Side-chain recognition in a minibinder for a SnoaL-like polyketide cyclase

The target is a SnoaL-like polyketide cyclase from Chitinophagaceae.

Target sequence: MSLRAFIHDFYENAINGKAKTRALLEPFVADETLLEHVDSFEAGFPLYRVAIEDIVEEGNRIVLRARFHGTHTGNFNGIPASGRTVEVPFMMMYHIEDGKIVQHWLFADTMDLLTQMGMMKRPEAQAAV

Starting binder sequence: GEDRFEEIFDRVFPDEDDQERFFARLRFRQLQEFRDFLEELRDDDDDEAREVFEAMLRITVESFPAEQREGLRELYRELWEDVLRSR

Co-folded model of the target and the binder:
Amino acid sequence: MSLRAFIHDFYENAINGKAKTRALLEPFVADETLLEHVDSFEAGFPLYRVAIEDIVEEGNRIVLRARFHGTHTGNFNGIPASGRTVEVPFMMMYHIEDGKIVQHWLFADTMDLLTQMGMMKRPEAQAAV
Amino acid sequence: GEDRFEEIFDRVFPDEDDQERFFARLRFRQLQEFRDFLEELRDDDDDEAREVFEAMLRITVESFPAEQREGLRELYRELWEDVLRSR
């Protein structure tokens, strides 16, 4: 099975529009940190989806350019539900062994996420007096 | 400040060829740009700036392996203390 097919199967069968239970995730994921990450984001953004925009693979690693889509209707890391819908681009590297994700590296603009959630506003340049 | 940050960073990620080091460096570059924003926010409202910083810390650190999380919390605390001192 190719890594491209594996990653598409992972998002389609365990993530996108799914409750992301351990039973759904465990066929794809052995990385406990990733399981915790998914739990945290599902709690804040129930049934969230990821759109894959580009995939690059090399050996047992895959780099994903993707977009997170969710509505903040749950408690996310202590932040009460805002009701806001967010759309956040991110990149993810997965290391895959024995048919499962064993390690991941996330790169995302967390300031953009917090801004879209209404947690903060970007500062405006102050006019000279 | 930056010298202390780099010392802690090199302790957490000692292998220059480590993929985790590369991705951590990209994330911390974003965080250093975020520092100027935190300084401006702190000048307006200390409690709000702390809340934003704590949210950023929790969201970011949980995406790293458990064995690296305490070192990363230490790096984030150095950033925050530099923000408090930069006034």
């Amino acid at each position: 099975m190719s890594l491209r097919a594996f990653i598409h199967d992972f998002y389609e069968n365990a993530i996108n529009g799914k409750a992301k239970t351990r039973a759904l995730l465990e066929p794809f994921v052995a990385d406990e940190t990733l399981l915790e990450h998914v739990d945290s984001f599902e709690a804040g953004f129930p049934l969230y989806r990821v759109a894959i925009e580009d995939i690059v693979e090399e050996g047992n690693r895959i780099v994903l350019r993707a977009r997170f889509h969710g509505t903040h209707t749950g408690n996310f890391n202590g932040i009460p539900a805002s009701g806001r819908t967010v759309e956040v681009p991110f990149m993810m590297m997965y290391h895959i062994e024995d048919g499962k994700i064993v390690q991941h590296w996330l790169f995302a603009d967390t300031m953009d996420l917090l801004t879209q959630m209404g947690m903060m506003k970007r500062p405006e340049a102050q006019a000279a007096v | 400040g930056e010298d202390r940050f780099e010392e802690i960073f090199d302790r957490v990620f000692p292998d220059e060829d480590d993929q985790e080091r590369f991705f951590a460096r990209l994330r911390f570059r974003q965080l250093q740009e975020f520092r100027d924003f935190l300084e401006e926010l702190r000048d307006d409202d200390d409690d709000e700036a702390r809340e934003v910083f704590e949210a950023m810390l929790r969201i970011t650190v949980e995406s790293f392996p458990a064995e690296q999380r305490e070192g990363l919390r230490e790096l984030y605390r150095e950033l925050w203390e530099d923000v408090l001192r930069s006034r």

All structures and outcomes here are computed predictions, untested by experiment.

The first candidate combines R27N in the binder's helix 2 with S63G in helix 3, and it ranks better than the starting design. The start has no reliable docking position, whereas Asn27 and Gly63 now both hydrogen-bond to the backbone of the target's Leu106. Small residues plausibly let the helices approach this strand, though their contributions cannot be separated. This becomes the baseline, the best design so far.

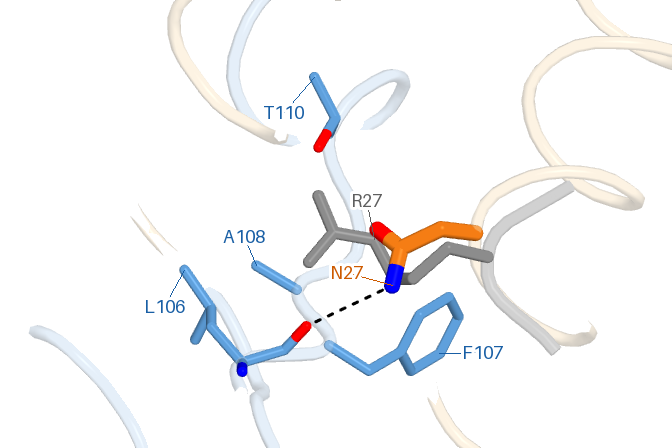
R27N near the target's Leu106 and Phe107, with the old side chain gray, the new one orange and target residues blue. Dashes in these pictures mark polar contacts in a single prediction; the description keeps to bonds found in a majority of the models.

V12E, in helix 1, has a large positive predicted effect. Neither valine nor glutamate keeps a steady contact with the target, but the binder's Asp17 gains a salt bridge to the target's Arg61. The benefit therefore appears indirect. Glu12 joins the baseline.

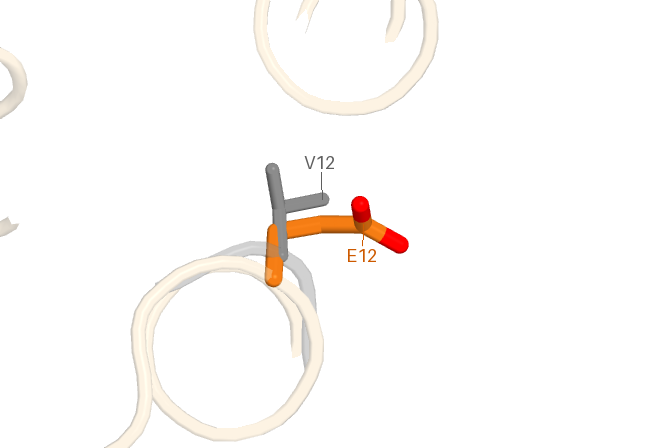
V12E, with no target residue close enough to be drawn.

With Q30T and E40V in helix 2 and M56Q in helix 3, the design ranks far worse and no longer docks convincingly. In the baseline, Gln30 lies against the target's Phe107 and hydrogen-bonds to the backbone of Ala108 and Thr110, Met56 rests on that same threonine, and Glu40 has no steady partner. Threonine may be too short to replace Gln30, but any of the substitutions could be responsible.

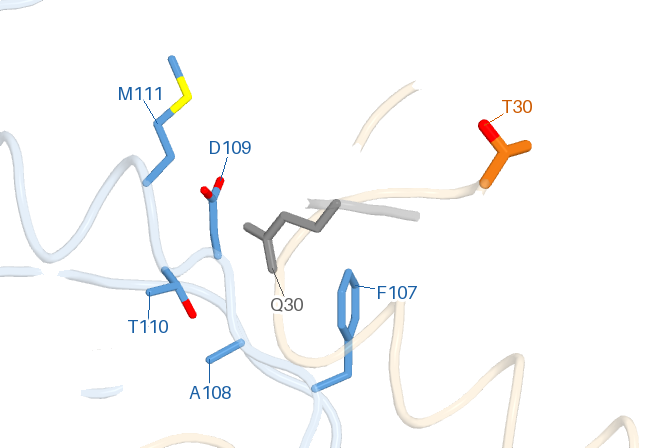
Q30T overlaid on the baseline pose, beside the target's Phe107 to Met111.

Q19R, in helix 2, is predicted to destabilize the complex. Gln19 hydrogen-bonds to the target's Glu58 and Arg61. Arginine forms a salt bridge with the former and still touches the target's Met93, but loses the bond to Arg61, whose like charge may offset the gain.

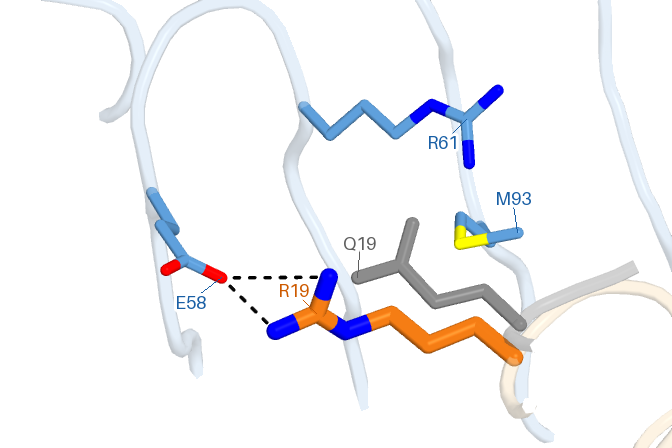
Q19R with the target's Glu58, Arg61 and Met93.

The next candidate carries L26P and Q30L in helix 2 and E62Q in helix 3. It ranks far worse, with no dependable binding arrangement. In the baseline, Leu26 leans on the target's Phe107, and Glu62 hydrogen-bonds to the target's Ser40, Asn77 and, through backbone, His104. Proline may distort the helix, and leucine cannot make the side-chain hydrogen bonds of Gln30.

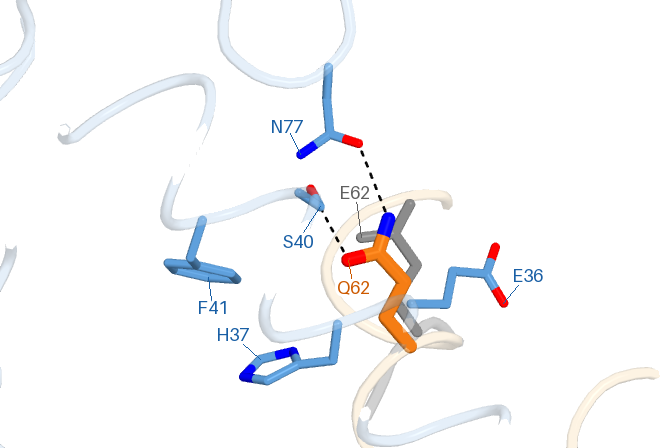
E62Q near the target's His37, Ser40 and Asn77.

For Q19N and E20S in helix 2, together with F64Y in the loop after helix 3, the predicted effect is negative. Asn19 lacks the bonds to the target's Glu58 and Arg61, and Ser20 trades a salt bridge with Arg61 for a hydrogen bond to the target's Trp105. Tyr64 leaves that tryptophan, on which Phe64 rested, and only grazes the target's Thr33. The shorter side chains seem unable to reach the charged patch.

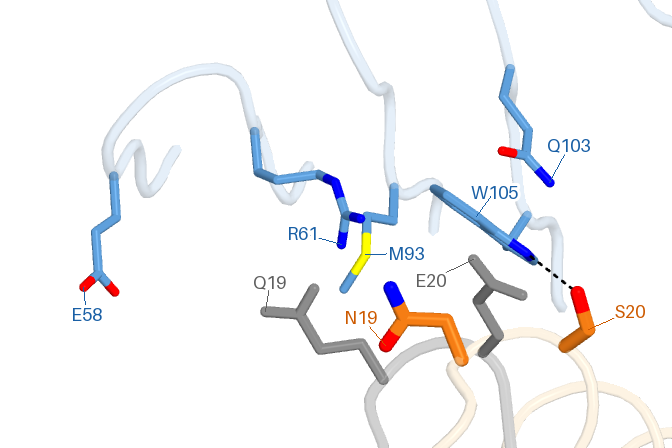
Q19N and E20S with the target's Glu58, Arg61 and Trp105.

Pairing M56F with E62Q, both in helix 3, is predicted to destabilize the complex greatly. Phe56 touches the target's Met111 as well as Thr110, while Gln62 keeps the bonds to the target's Ser40 and Asn77 but not His104. Farther away, the binder's Asp17 and Gln19 both let go of the target's Arg61, suggesting a shift in seating.

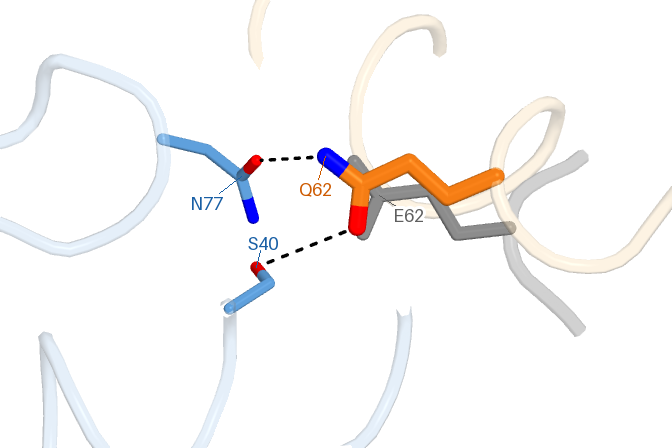
E62Q with the target's Ser40 and Asn77.

F37N, in helix 2, ranks far worse. Phe37 lies against the target's Met120 and Pro123, whereas asparagine merely brushes Met111 and Pro123. This nonpolar patch probably needs the broad surface of a ring, which a small amide cannot supply.

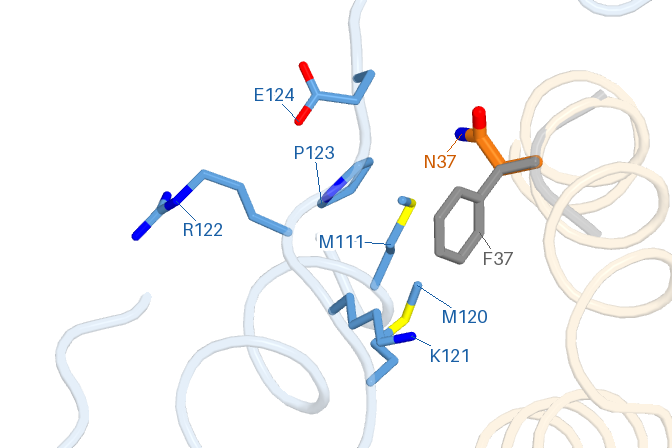
F37N near the target's Met111, Met120 and Pro123.

On its own, M56F has a large negative predicted effect, so the earlier pairing needs no harm from E62Q to explain it. The ring again adds contact with the target's Met111, but the binder's Asp17, Gln19 and Phe23 lose contacts with the target's Arg61, Glu58 and Met92, respectively. A rigid ring may pry at an interface that flexible methionine accommodates.

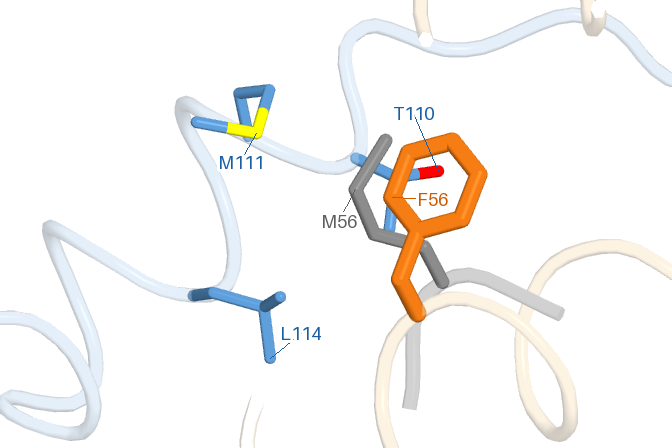
M56F with the target's Thr110, Met111 and Leu114.

A candidate with F37Y in helix 2 and E48Q in helix 3 ranks worse. Tyr37 preserves the packing against the target's Met120 and Pro123 and adds a hydrogen bond to the backbone of Lys121. Gln48 bonds to the backbone of the target's Met119, which glutamate only skimmed. These local gains do not explain the decline, although the binder's Asp17 does lose its salt bridge.

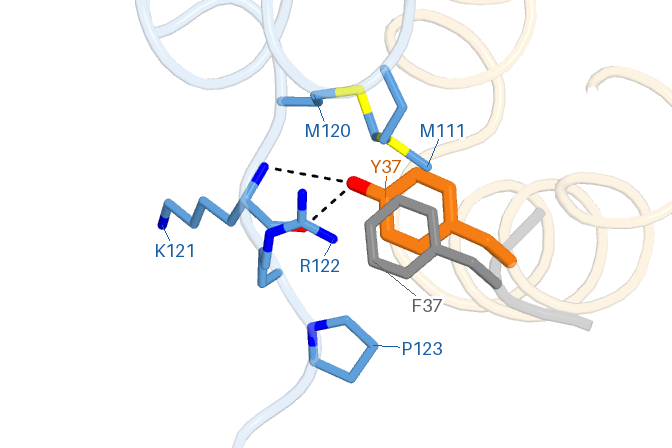
F37Y beside the target's Met120, Lys121 and Pro123.

N27L is predicted to destabilize the complex substantially. Leucine is similar to asparagine in size but cannot hydrogen-bond to the backbone of the target's Leu106, and it finds no lasting contact. The binder's Phe23 also slips off the target's Met92 and Leu106, suggesting that the amide holds helix 2 in register.

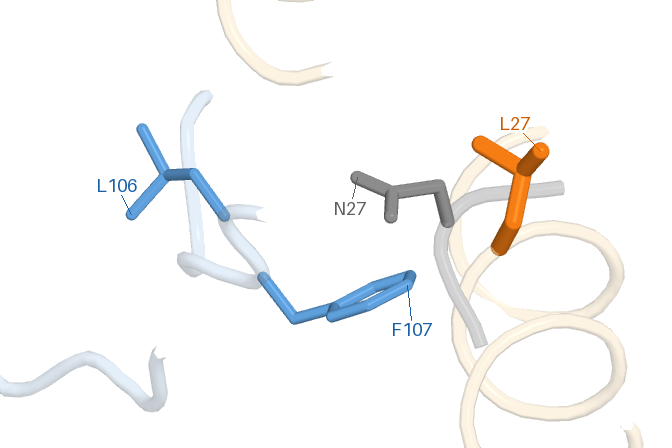
N27L with the target's Leu106 and Phe107.

Together, L26P and E62Q rank far worse, even with Gln30 intact. Pro26 loses contact with the target's Phe107, while Gln62 retains glutamate's hydrogen-bond partners and also touches the target's His37. Proline, which lacks the backbone NH used within a helix, is the likelier cause, though it is not tested alone.

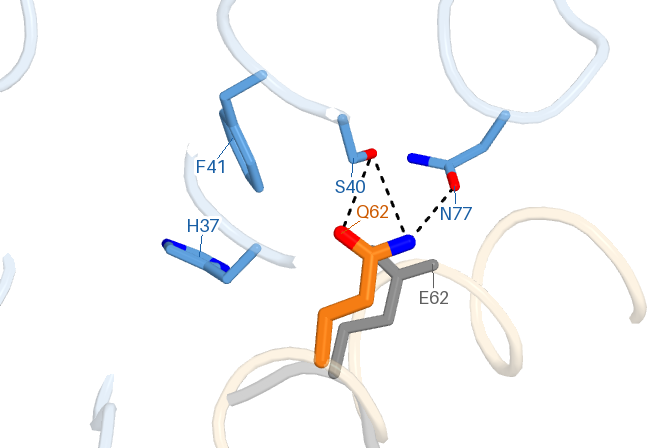
E62Q with the target's His37, Ser40 and Asn77.

The predicted effect of Q19D with F23M, both in helix 2, is negative. Asp19 forms a salt bridge with the target's Arg61 but gives up Glu58. Phe23 spans the target's Met91 to Met93 and Trp105 to Phe107, whereas methionine reaches only Trp105 and Leu106. Poorer coverage of these largely nonpolar strands may contribute.

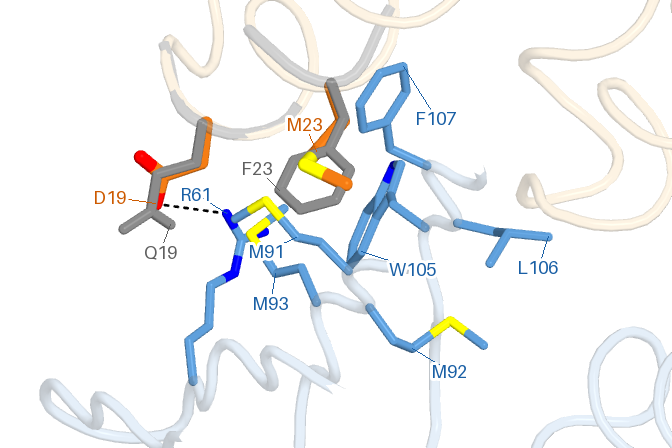
F23M and Q19D with the target's Arg61, Met91 to Met93 and Trp105 to Phe107.

E48Q alone ranks far worse. The hydrogen bond to the backbone of the target's Met119 reappears, and the binder's Asp17 again parts from the target's Arg61. The local contacts do not account for so large a decline. Since the version that includes F37Y suffers less, tyrosine may have been compensating.

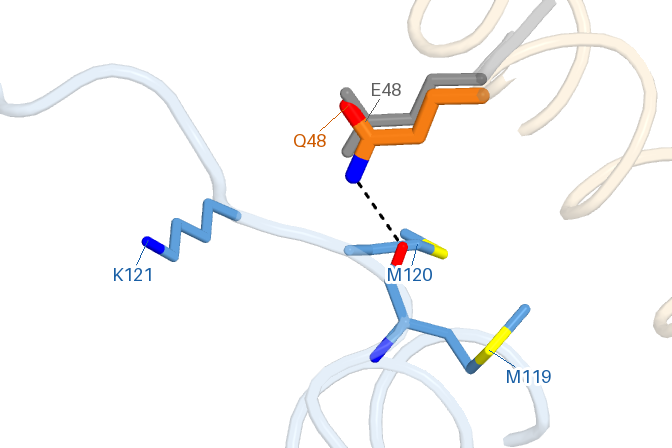
E48Q beside the target's Met119, Met120 and Lys121.

Combining Q19R, L26A and F37Y in helix 2 is predicted to stabilize the complex. Arg19 pairs with the target's Glu58, Ala26 still touches Phe107, and Tyr37 bonds to the backbone of Lys121. The binder's Asp18 replaces Asp17 as a partner of the target's Arg61, while the binder's Asn27 gains contact with Phe107 and its Gln30 leaves that ring and gains a bond to the Met111 backbone. Because Q19R alone is unfavorable, the gain presumably comes from the other substitutions or from the combination. All three enter the baseline.

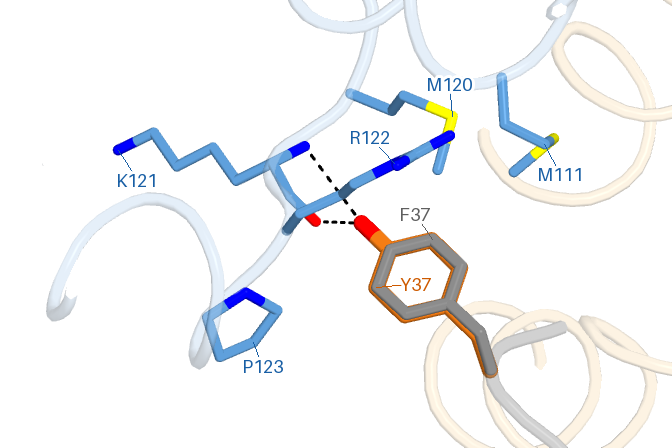
F37Y with the target's Met111, Met120, Lys121 and Pro123.

Against this baseline, A26P, Q30L and E62Q together rank far worse. Pro26 still touches the target's Phe107, and Gln62 keeps its bonds to Ser40 and His104. Leu30, however, exchanges hydrogen bonds to the backbone of the target's Ala108, Thr110 and Met111 for contact with Asp109. That loss and a proline-strained helix are both plausible causes.

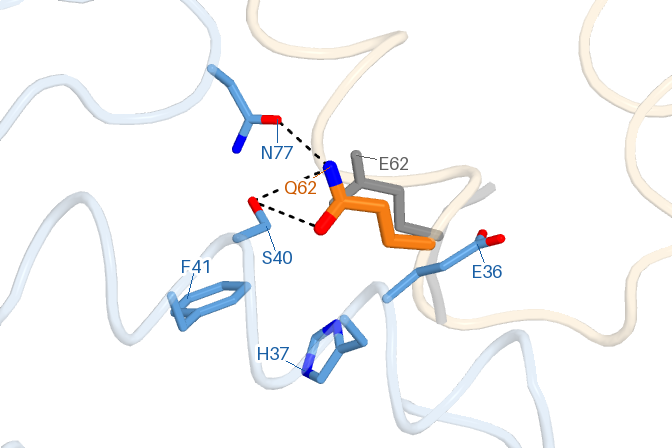
E62Q near the target's His37, Ser40 and Asn77.

The best design overall carries V12E, Q19R, L26A, R27N, F37Y and S63G. It ranks far better than the start, and its interface is confidently predicted.

Final binder sequence: GEDRFEEIFDREFPDEDDRERFFARANFRQLQEFRDYLEELRDDDDDEAREVFEAMLRITVEGFPAEQREGLRELYRELWEDVLRSR

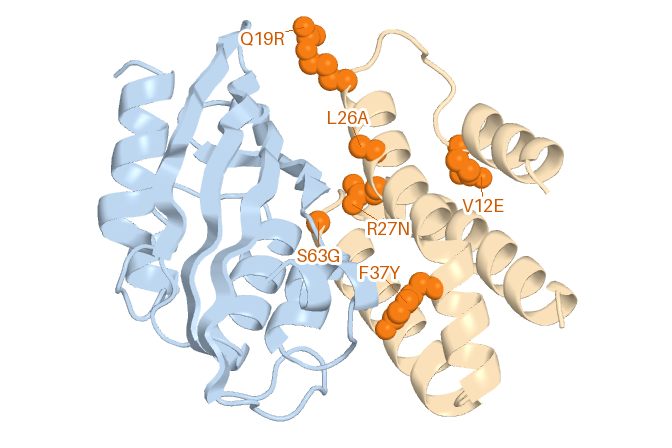
The final complex, with the target pale blue, the binder pale orange and side chains that differ from the start as orange spheres.

For this target, the predictions favor a binder that recognizes the backbone from Leu106 to Met111, using amides at binder positions 27 and 30 and glycine at 63. They favor aromatic rings on the nonpolar surfaces: Phe23 across the target's strands, Phe64 against its Trp105, and tyrosine or phenylalanine at 37 against its Met120 and Pro123. The binder's Met56 suits the target's Thr110, and its Glu62 suits Ser40. At the charged patch, the binder's Asp18 and Glu20 meet the target's Arg61 and its Arg19 meets Glu58, though that arginine is supported only alongside Ala26 and Tyr37. Glutamate is preferred at binder positions 12 and 48 despite little direct contact.

The predictions disfavor leucine at 27, asparagine at 37, phenylalanine at 56 and glutamine at 48. Proline at 26, replacements for Gln30 and glutamine at 62 appear only in combinations, all of which rank far worse. A new local contact is a poor guide by itself, since it often comes with losses elsewhere in the interface.